# A minibinder against a DUF488 domain-containing protein

Our target is a DUF488 domain-containing protein from Methanoregulaceae.

The target sequence: MIKAKHIGDPVSADDGLRVLIEPAWPKDVGRTRAPLNMWLKDLAPSQKLFARLQDNTLNWGDFVLLYSVELEKNREYFPGLQDHNRNGGLTLLHASSDDDHNAAVALKMILEDEDRMAKDPRIV

The starting binder: GVPELARQAEEAYRQLDALRKASGKHEVAQAVREFYEDFLRNVDPGGAEEQGRQQLFPLRFLTMMTEKILAAQ

Co-folded model of the target and the binder:
Amino acid sequence: MIKAKHIGDPVSADDGLRVLIEPAWPKDVGRTRAPLNMWLKDLAPSQKLFARLQDNTLNWGDFVLLYSVELEKNREYFPGLQDHNRNGGLTLLHASSDDDHNAAVALKMILEDEDRMAKDPRIV
Amino acid sequence: GVPELARQAEEAYRQLDALRKASGKHEVAQAVREFYEDFLRNVDPGGAEEQGRQQLFPLRFLTMMTEKILAAQ
């Protein structure tokens, strides 16, 4: 199962691949010692879209849907992330003050929906 | 298979056009429609096997997003 955690949360042995999902590097995190494997900026929401979530001009549901559209441009990353999740775990990291509504939670939901849809016999 | 998914995508496209005009989910519906139209303009007519796989993701995405937008009404 894909995890979503704050980058400041304790590292767990079952986190597997730890991927930061932020459009910009978090200001309070030193780059050389950050407990992550990669910063996958190509899958982060655009800064413009992210700002609308942060200032509450875009509700959560609409944010997730618009983010889904942005993600389709970089969908080639999805198989690799799903492979890591199956072979040791995948943890998406955010630096938001909101643990429930952030880019990591949104991407987790979207990746899990993609996996569900790929297995749906009604579509294929 | 692909023919049925194409039919579903055409219906979803018509539903998105109606939703775009009716407001409510206007911005989301417009974004999904623009993605699909951009895909159609850029479809590579090359290798049939790769072309088939490439067509499944955009059609599936269009169908999925239309269902989500309708459910949010």
């Amino acid at each position: 199962m894909i995890k979503a955690k704050h980058i400041g949360d304790p590292v767990s042995a079952d986190d597997g691949l730890r991927v930061l999902i932020e459009p910009a590097w978090p200001k309070d995190v030193g780059r050389t010692r950050a407990p992550l494997n990669m910063w996958l900026k190509d899958l982060a929401p655009s800064q413009k879209l992210f700002a609308r979530l942060q200032d509450n001009t875009l509700n959560w549901g609409d944010f997730v849907l618009l983010y889904s559209v942005e993600l389709e441009k970089n969908r080639e990353y999805f198989p690799g992330l799903q492979d890591h999740n199956r072979n040791g775990g995948l943890t998406l990291l955010h630096a938001s003050s909101d643990d429930d509504h952030n880019a990591a939670v949104a991407l987790k939901m979207i990746l899990e929906d993609e996996d569900r849809m790929a297995k749906d016999p009604r579509i294929v | 298979g692909v023919p049925e998914l194409a039919r579903q995508a055409e219906e979803a496209y018509r539903q998105l056009d109606a939703l775009r005009k009716a407001s409510g989910k206007h911005e989301v519906a417009q974004a999904v429609r623009e993605f699909y139209e951009d895909f159609l303009r850029n479809v590579d007519p090359g290798g049939a096997e790769e072309q088939g796989r490439q067509q499944l993701f955009p059609l599936r995405f269009l169908t999925m997003m239309t269902e989500k937008i309708l459910a949010a009404q």

Every structure and effect we discuss comes from computer prediction, not from measurement.

## The face of binder helix 2

Should we change F to H at binder position 35, the target is predicted to be held more weakly. F35 rests against the target's E72, whereas the histidine variant has no reliable pose. A smaller, more polar ring may cover that side chain less well.

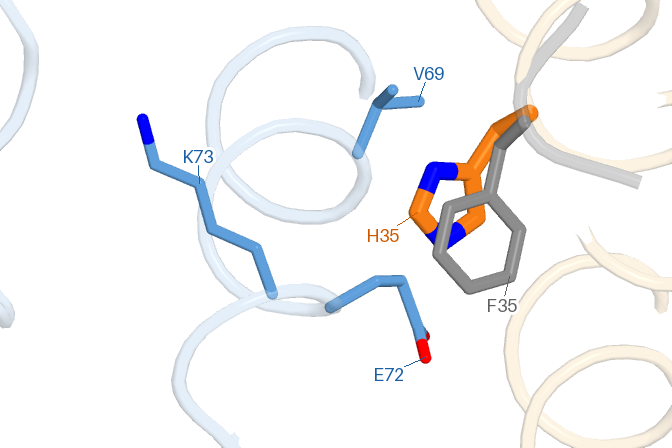
Binder F to H at position 35 near target V69, E72 and K73, with the old side chain gray, the new one orange and target residues blue. Dashes in these pictures mark polar contacts in a single prediction; the discussion ignores those that don't recur across predictions.

The predicted outcome of Q to H at position 8, together with A to E at position 31, is a loss of binding. Binder Q8 has no lasting contact, but A31 sits against the target's V69, where a larger, charged side chain would plausibly fit badly. The pose becomes uncertain, and we cannot separate the two changes.

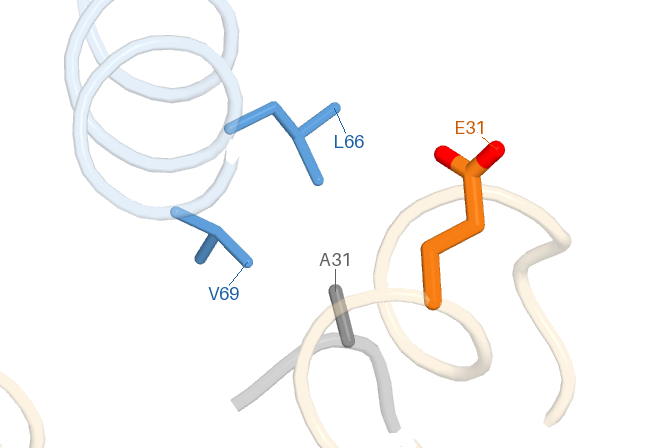
A to E at position 31, overlaid on the earlier pose, with target L66 and V69.

## Along binder helices 2 and 3

After P to F at position 58, the computed affinity is much lower. This proline in helix 3 makes no steady contact with the target, and the variant cannot be placed with confidence, so the contacts offer no explanation.

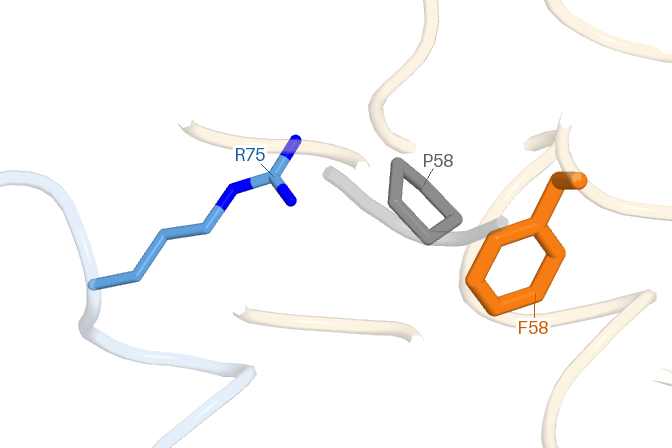
P to F at position 58, overlaid on the earlier pose, with target R75.

It seems that the variant with V to P at position 32 binds far less strongly, in the model, than the working design. Binder V32 only grazes the target's V69, but it lies within helix 2. Proline lacks the backbone NH that a helix uses for hydrogen bonding, so a distorted helix may be why no clear pose emerges.

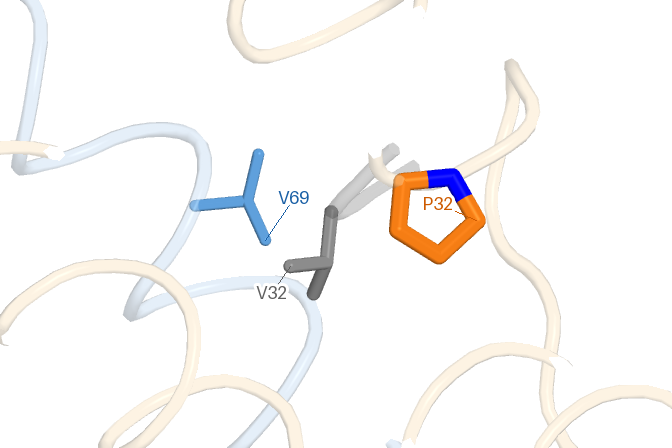
V to P at position 32, overlaid on the earlier pose, with target V69.

Should we combine G to S at position 1 with P to F at position 58, we expect a much weaker hold on the target. Neither original residue touches it steadily, and the pose is again unresolved. The phenylalanine alone already gives a large loss, so we learn little about the serine.

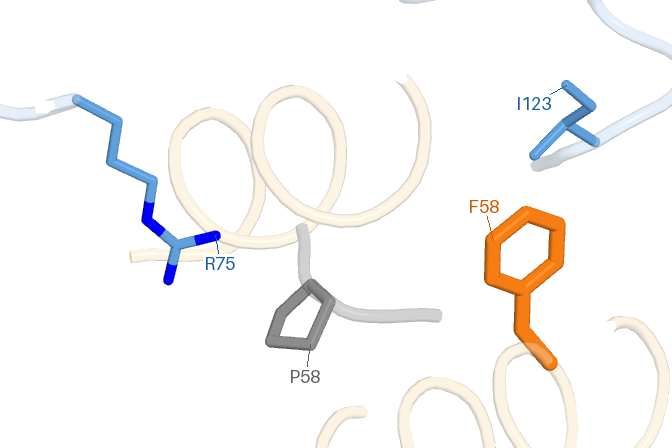
P to F at position 58, overlaid on the earlier pose, with target R75 and I123.

The modelled outcome of E to F at position 27, with M to F at position 65, is a large loss of binding. Binder E27 forms a salt bridge with the target's R52 and leans on its L66, while binder M65 lies against target L65 and S68. Two rigid rings may be hard to accommodate, but without a trustworthy pose we cannot blame either one.

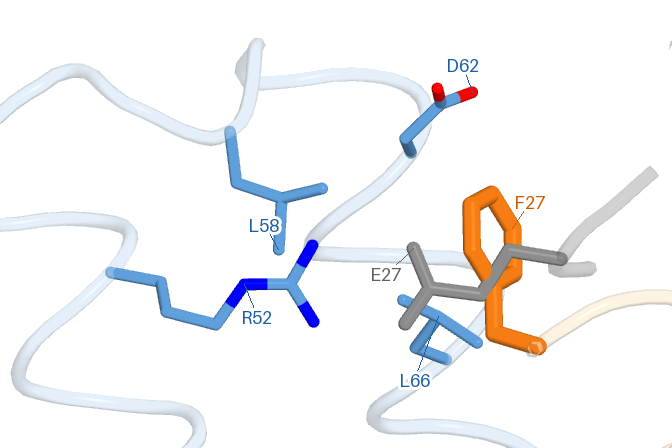
E to F at position 27, overlaid on the earlier pose, with target R52, L58, D62 and L66.

After I to Q at position 69, the predicted affinity is lower. Binder I69 just brushes the target's L65, and the variant has no dependable pose. A polar amide is probably a poorer neighbour for that leucine than a hydrocarbon side chain.

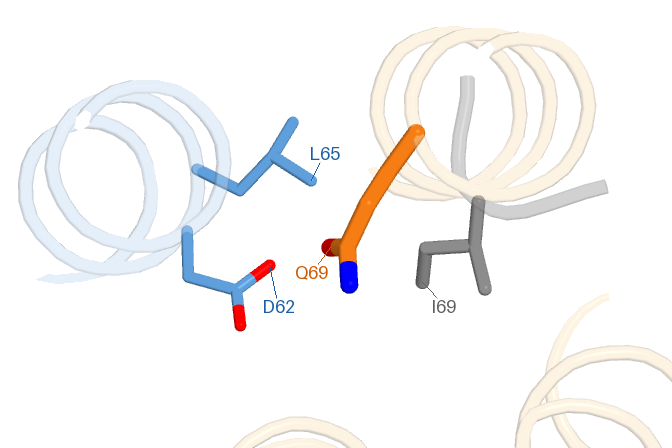
I to Q at position 69, overlaid on the earlier pose, with target D62 and L65.

With F to S at position 57, the modelled variant seems to bind less strongly than the working design. Binder F57 lies against the target's R75, and an aromatic ring suits arginine's long chain and flat, charged tip. Serine offers little such surface, which may be why the pose becomes uncertain. The starting sequence remains our working design.

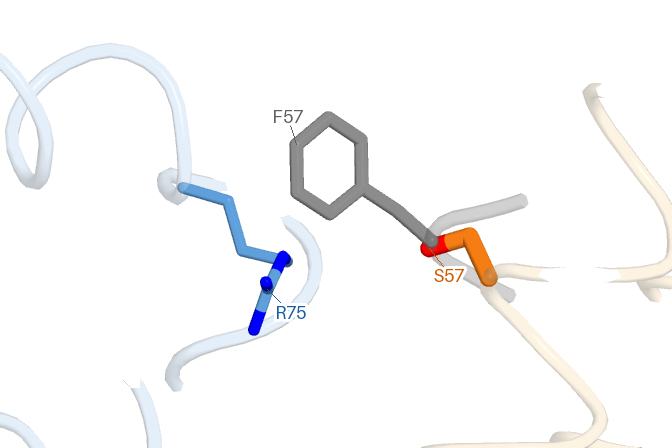
F to S at position 57, with target R75.

## Binder helix 1

Should we change A to T at position 9, the target is predicted to be held much more tightly. Neither residue has a steady target contact, yet elsewhere binder K25 now settles against target L65. The effect is presumably indirect, perhaps through how the binder's helices sit together. We carry T9 forward.

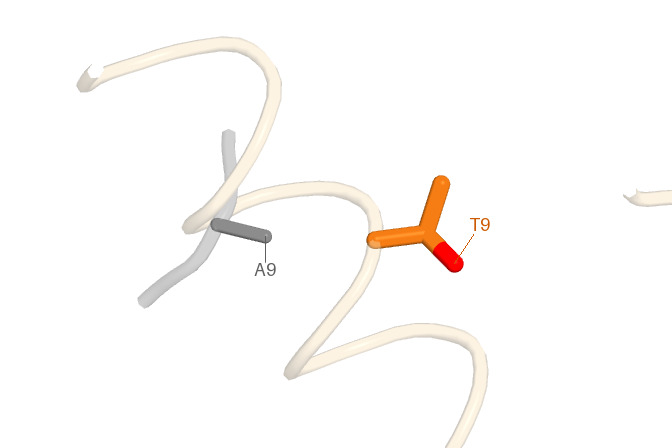
A to T at position 9, with the old binder overlaid on the new pose and no target residue near enough to draw.

The computed outcome of R to L at position 20 is a large gain in binding. Again, neither side chain makes a lasting contact with the target. Helix 3, however, extends its reach: binder L59 meets target I123, binder T63 meets target M117, and binder E67 forms a salt bridge with target R116. Binder V28 meanwhile leaves target D62.

Leucine favors helices and may steady the binder's fold, though that is an inference. L20 joins T9 in the working design.

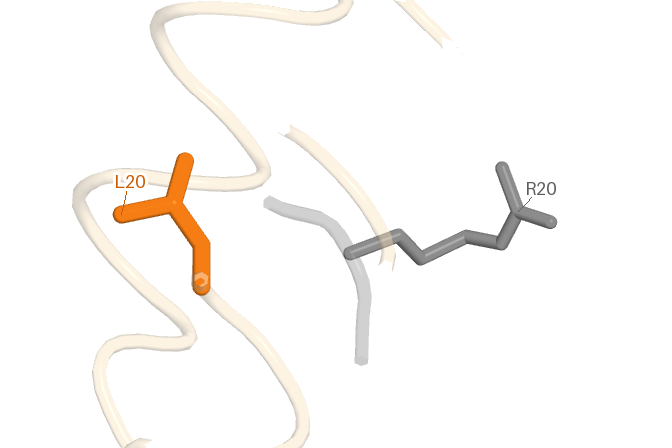
R to L at position 20, with the old binder overlaid on the new pose and no target residue near enough to draw.

## Binder helix 3 and the surface around target L65

After P to F at position 58, now on this working design, the predicted affinity is about the same. Neither residue contacts the target steadily, although binder F35 picks up target K73. We keep the proline. Notice that this change was very costly in the starting sequence, so its effect depends on the rest of the binder.

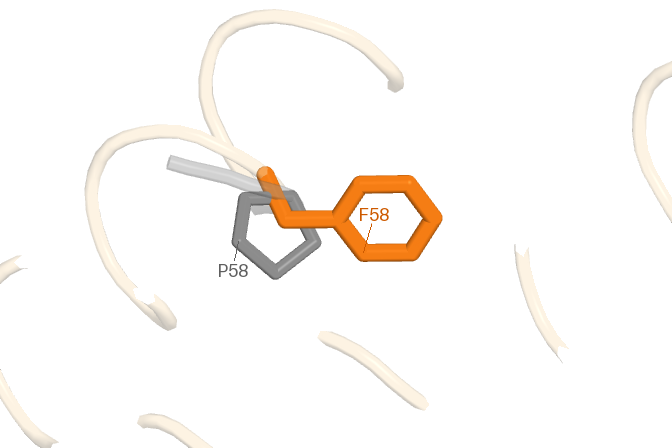
P to F at position 58, with no target residue near enough to draw.

It seems that the variant with V to L at position 28 and K to H at position 68 binds far less strongly in the prediction. Binder L28 keeps the valine's contacts with target L65 and L66. Binder K68 lies along target V64 and L65 and forms a salt bridge with target D113. Histidine keeps L65, but loses V64 and offers D113 only a hydrogen bond. Binder K25 also slips off target L65.

Trading a long, charged side chain for a short, mostly neutral one is a plausible cause, but the leucine may contribute too.

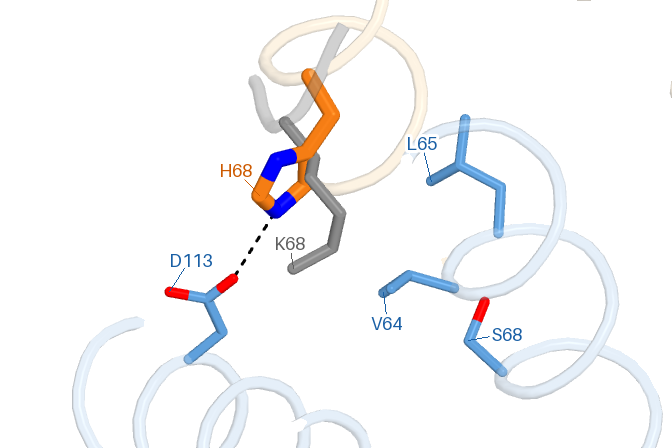
K to H at position 68, with target V64, L65, S68 and D113.

Should we change M to Y at position 65, the expected hold on the target is much weaker. Binder M65 rests on target L65, and tyrosine keeps that contact while adding packing and a hydrogen bond with target S68. Binder V28 also regains target D62. But binder K25, E27 and F61 lose their contacts with target L65, L66 and E72, respectively. The rigid ring may wedge the surfaces apart, so a new hydrogen bond can cost more than it brings.

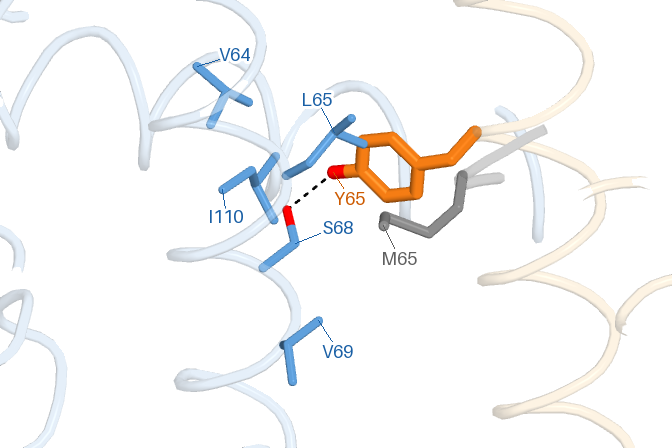
M to Y at position 65, with target V64, L65, S68, V69 and I110.

The predicted outcome of G to F at position 52, with I to V at position 69, is a gain in binding. Binder position 52 has no steady contact before or after. At binder position 69, valine keeps the isoleucine's contact with target L65 and adds target G61.

The whole pose shifts. Binder F57 gains target E114, M117 and A118, while binder A31, L59 and R60 leave target V69, I123 and A118, respectively. The smaller valine may allow a closer approach, or replacing glycine may stiffen helix 3. We cannot assign the credit, and both changes enter the working design.

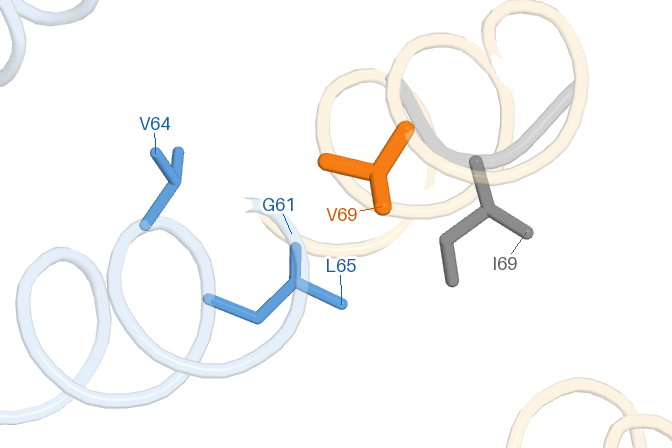
I to V at position 69, with target G61, V64 and L65.

## Around target M117, R52 and D62

After F to Y at position 61, the modelled affinity is lower. In the shifted pose, binder F61 nestles against target I110, D113, E114 and M117. Tyrosine keeps these neighbours and adds a hydrogen bond to the backbone of I110. The contacts alone do not explain the loss, though burying a hydroxyl may cost more than that bond repays.

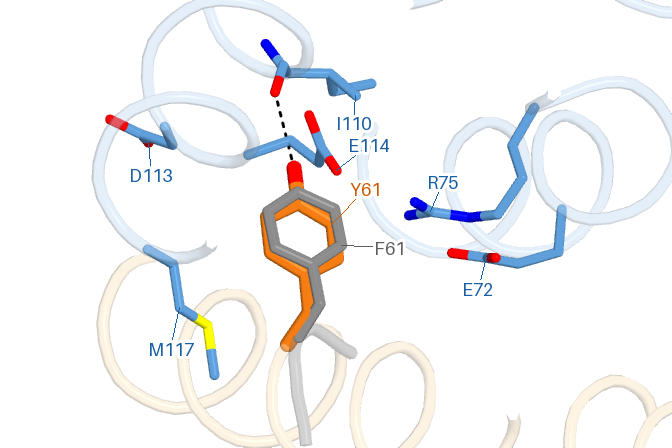
F to Y at position 61, with target I110, D113, E114 and M117 among the residues drawn.

With E to K at position 27, the variant seems, by prediction, to bind about as strongly as the working design. Lysine gives up the salt bridge with target R52 and the contact with target L66, and it puts a positive charge near that arginine. This suggests that the bridge contributes little here, perhaps because water competes for it. We keep E27.

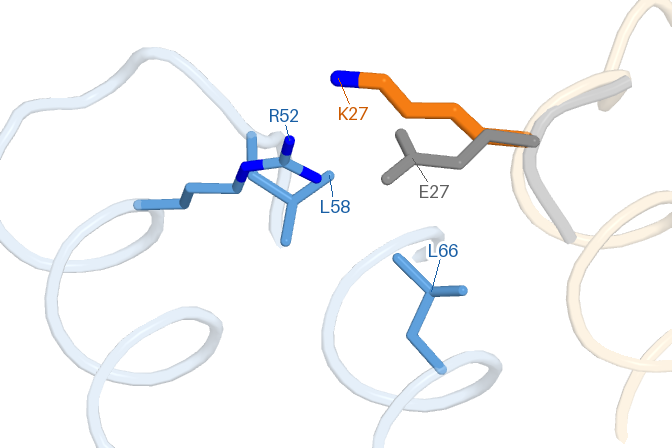
E to K at position 27, with target R52, L58 and L66.

Should we change R to M at position 60, the target is predicted to be held about equally tightly. Binder R60 only skims target M117, I123 and V124, whereas methionine settles against I123. That hydrophobic pairing is reasonable but apparently too peripheral to matter, and R60 stays.

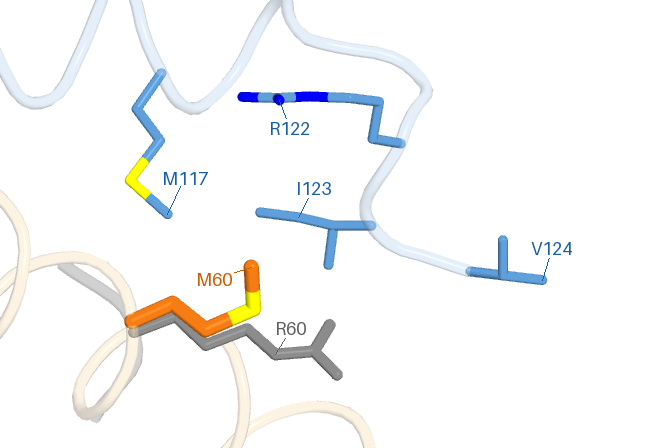
R to M at position 60, with target M117, R122, I123 and V124.

The computed outcome of K to I at position 25, with R to K at position 60, is no real change in binding. Binder K25 forms a salt bridge with target D62 and rests on target L65, while isoleucine merely brushes both. Binder K60 grazes target M117 and V124, much as arginine does. Both positions look tolerant, unless their effects cancel, and we adopt neither change.

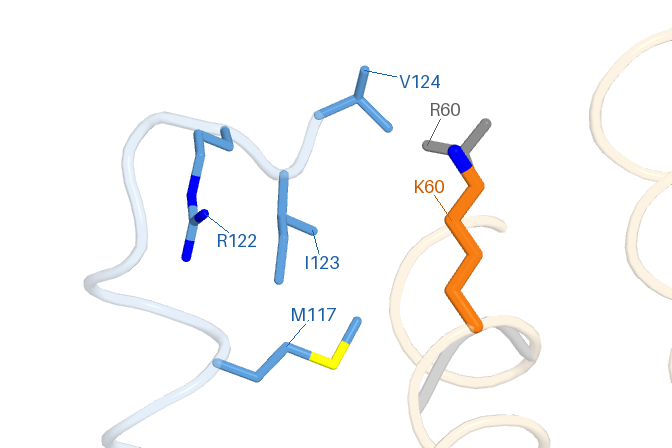
R to K at position 60, with target M117, R122, I123 and V124.

## The whole interface

The best design overall carries A to T at position 9, R to L at position 20, G to F at position 52 and I to V at position 69. Its interface is modelled with confidence, and it is predicted to bind far more strongly than the starting design.

Its sequence: GVPELARQTEEAYRQLDALLKASGKHEVAQAVREFYEDFLRNVDPGGAEEQFRQQLFPLRFLTMMTEKVLAAQ

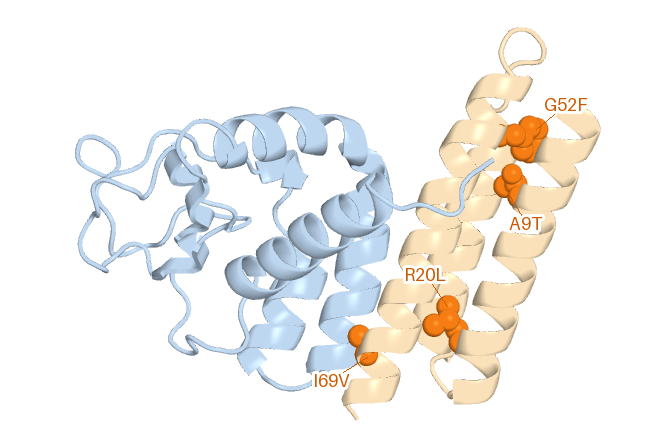
The whole final complex, with the target pale blue, the binder pale orange and the side chains that differ from the start as orange spheres.

So what does this target want? The predictions favor largely nonpolar cover over two neighbouring patches. On the first, binder V28, L62, T66 and V69 cover target G61, L65, L66, S68 and V69, with binder F35 spanning target V69 and E72. On the second, binder F57, F61 and M64 gather around target M117, with F61 also reaching target I110.

The favored side chains are phenylalanine at binder positions 35, 57 and 61, flexible methionine at 65, and a compact hydrophobic residue at 69. Lysine at 68, paired with target D113, looks worth keeping, although it is never changed alone. The binder's salt bridges from positions 25 and 27 appear more dispensable, and position 60 accepts several long side chains. Away from the target, T9 and L20 bring the largest predicted gains, so the supporting helix deserves attention too.

The predictions argue against proline at binder position 32, against more polar replacements at 35, 57 and 69, and against tyrosine at 61 or 65, even where it adds a hydrogen bond.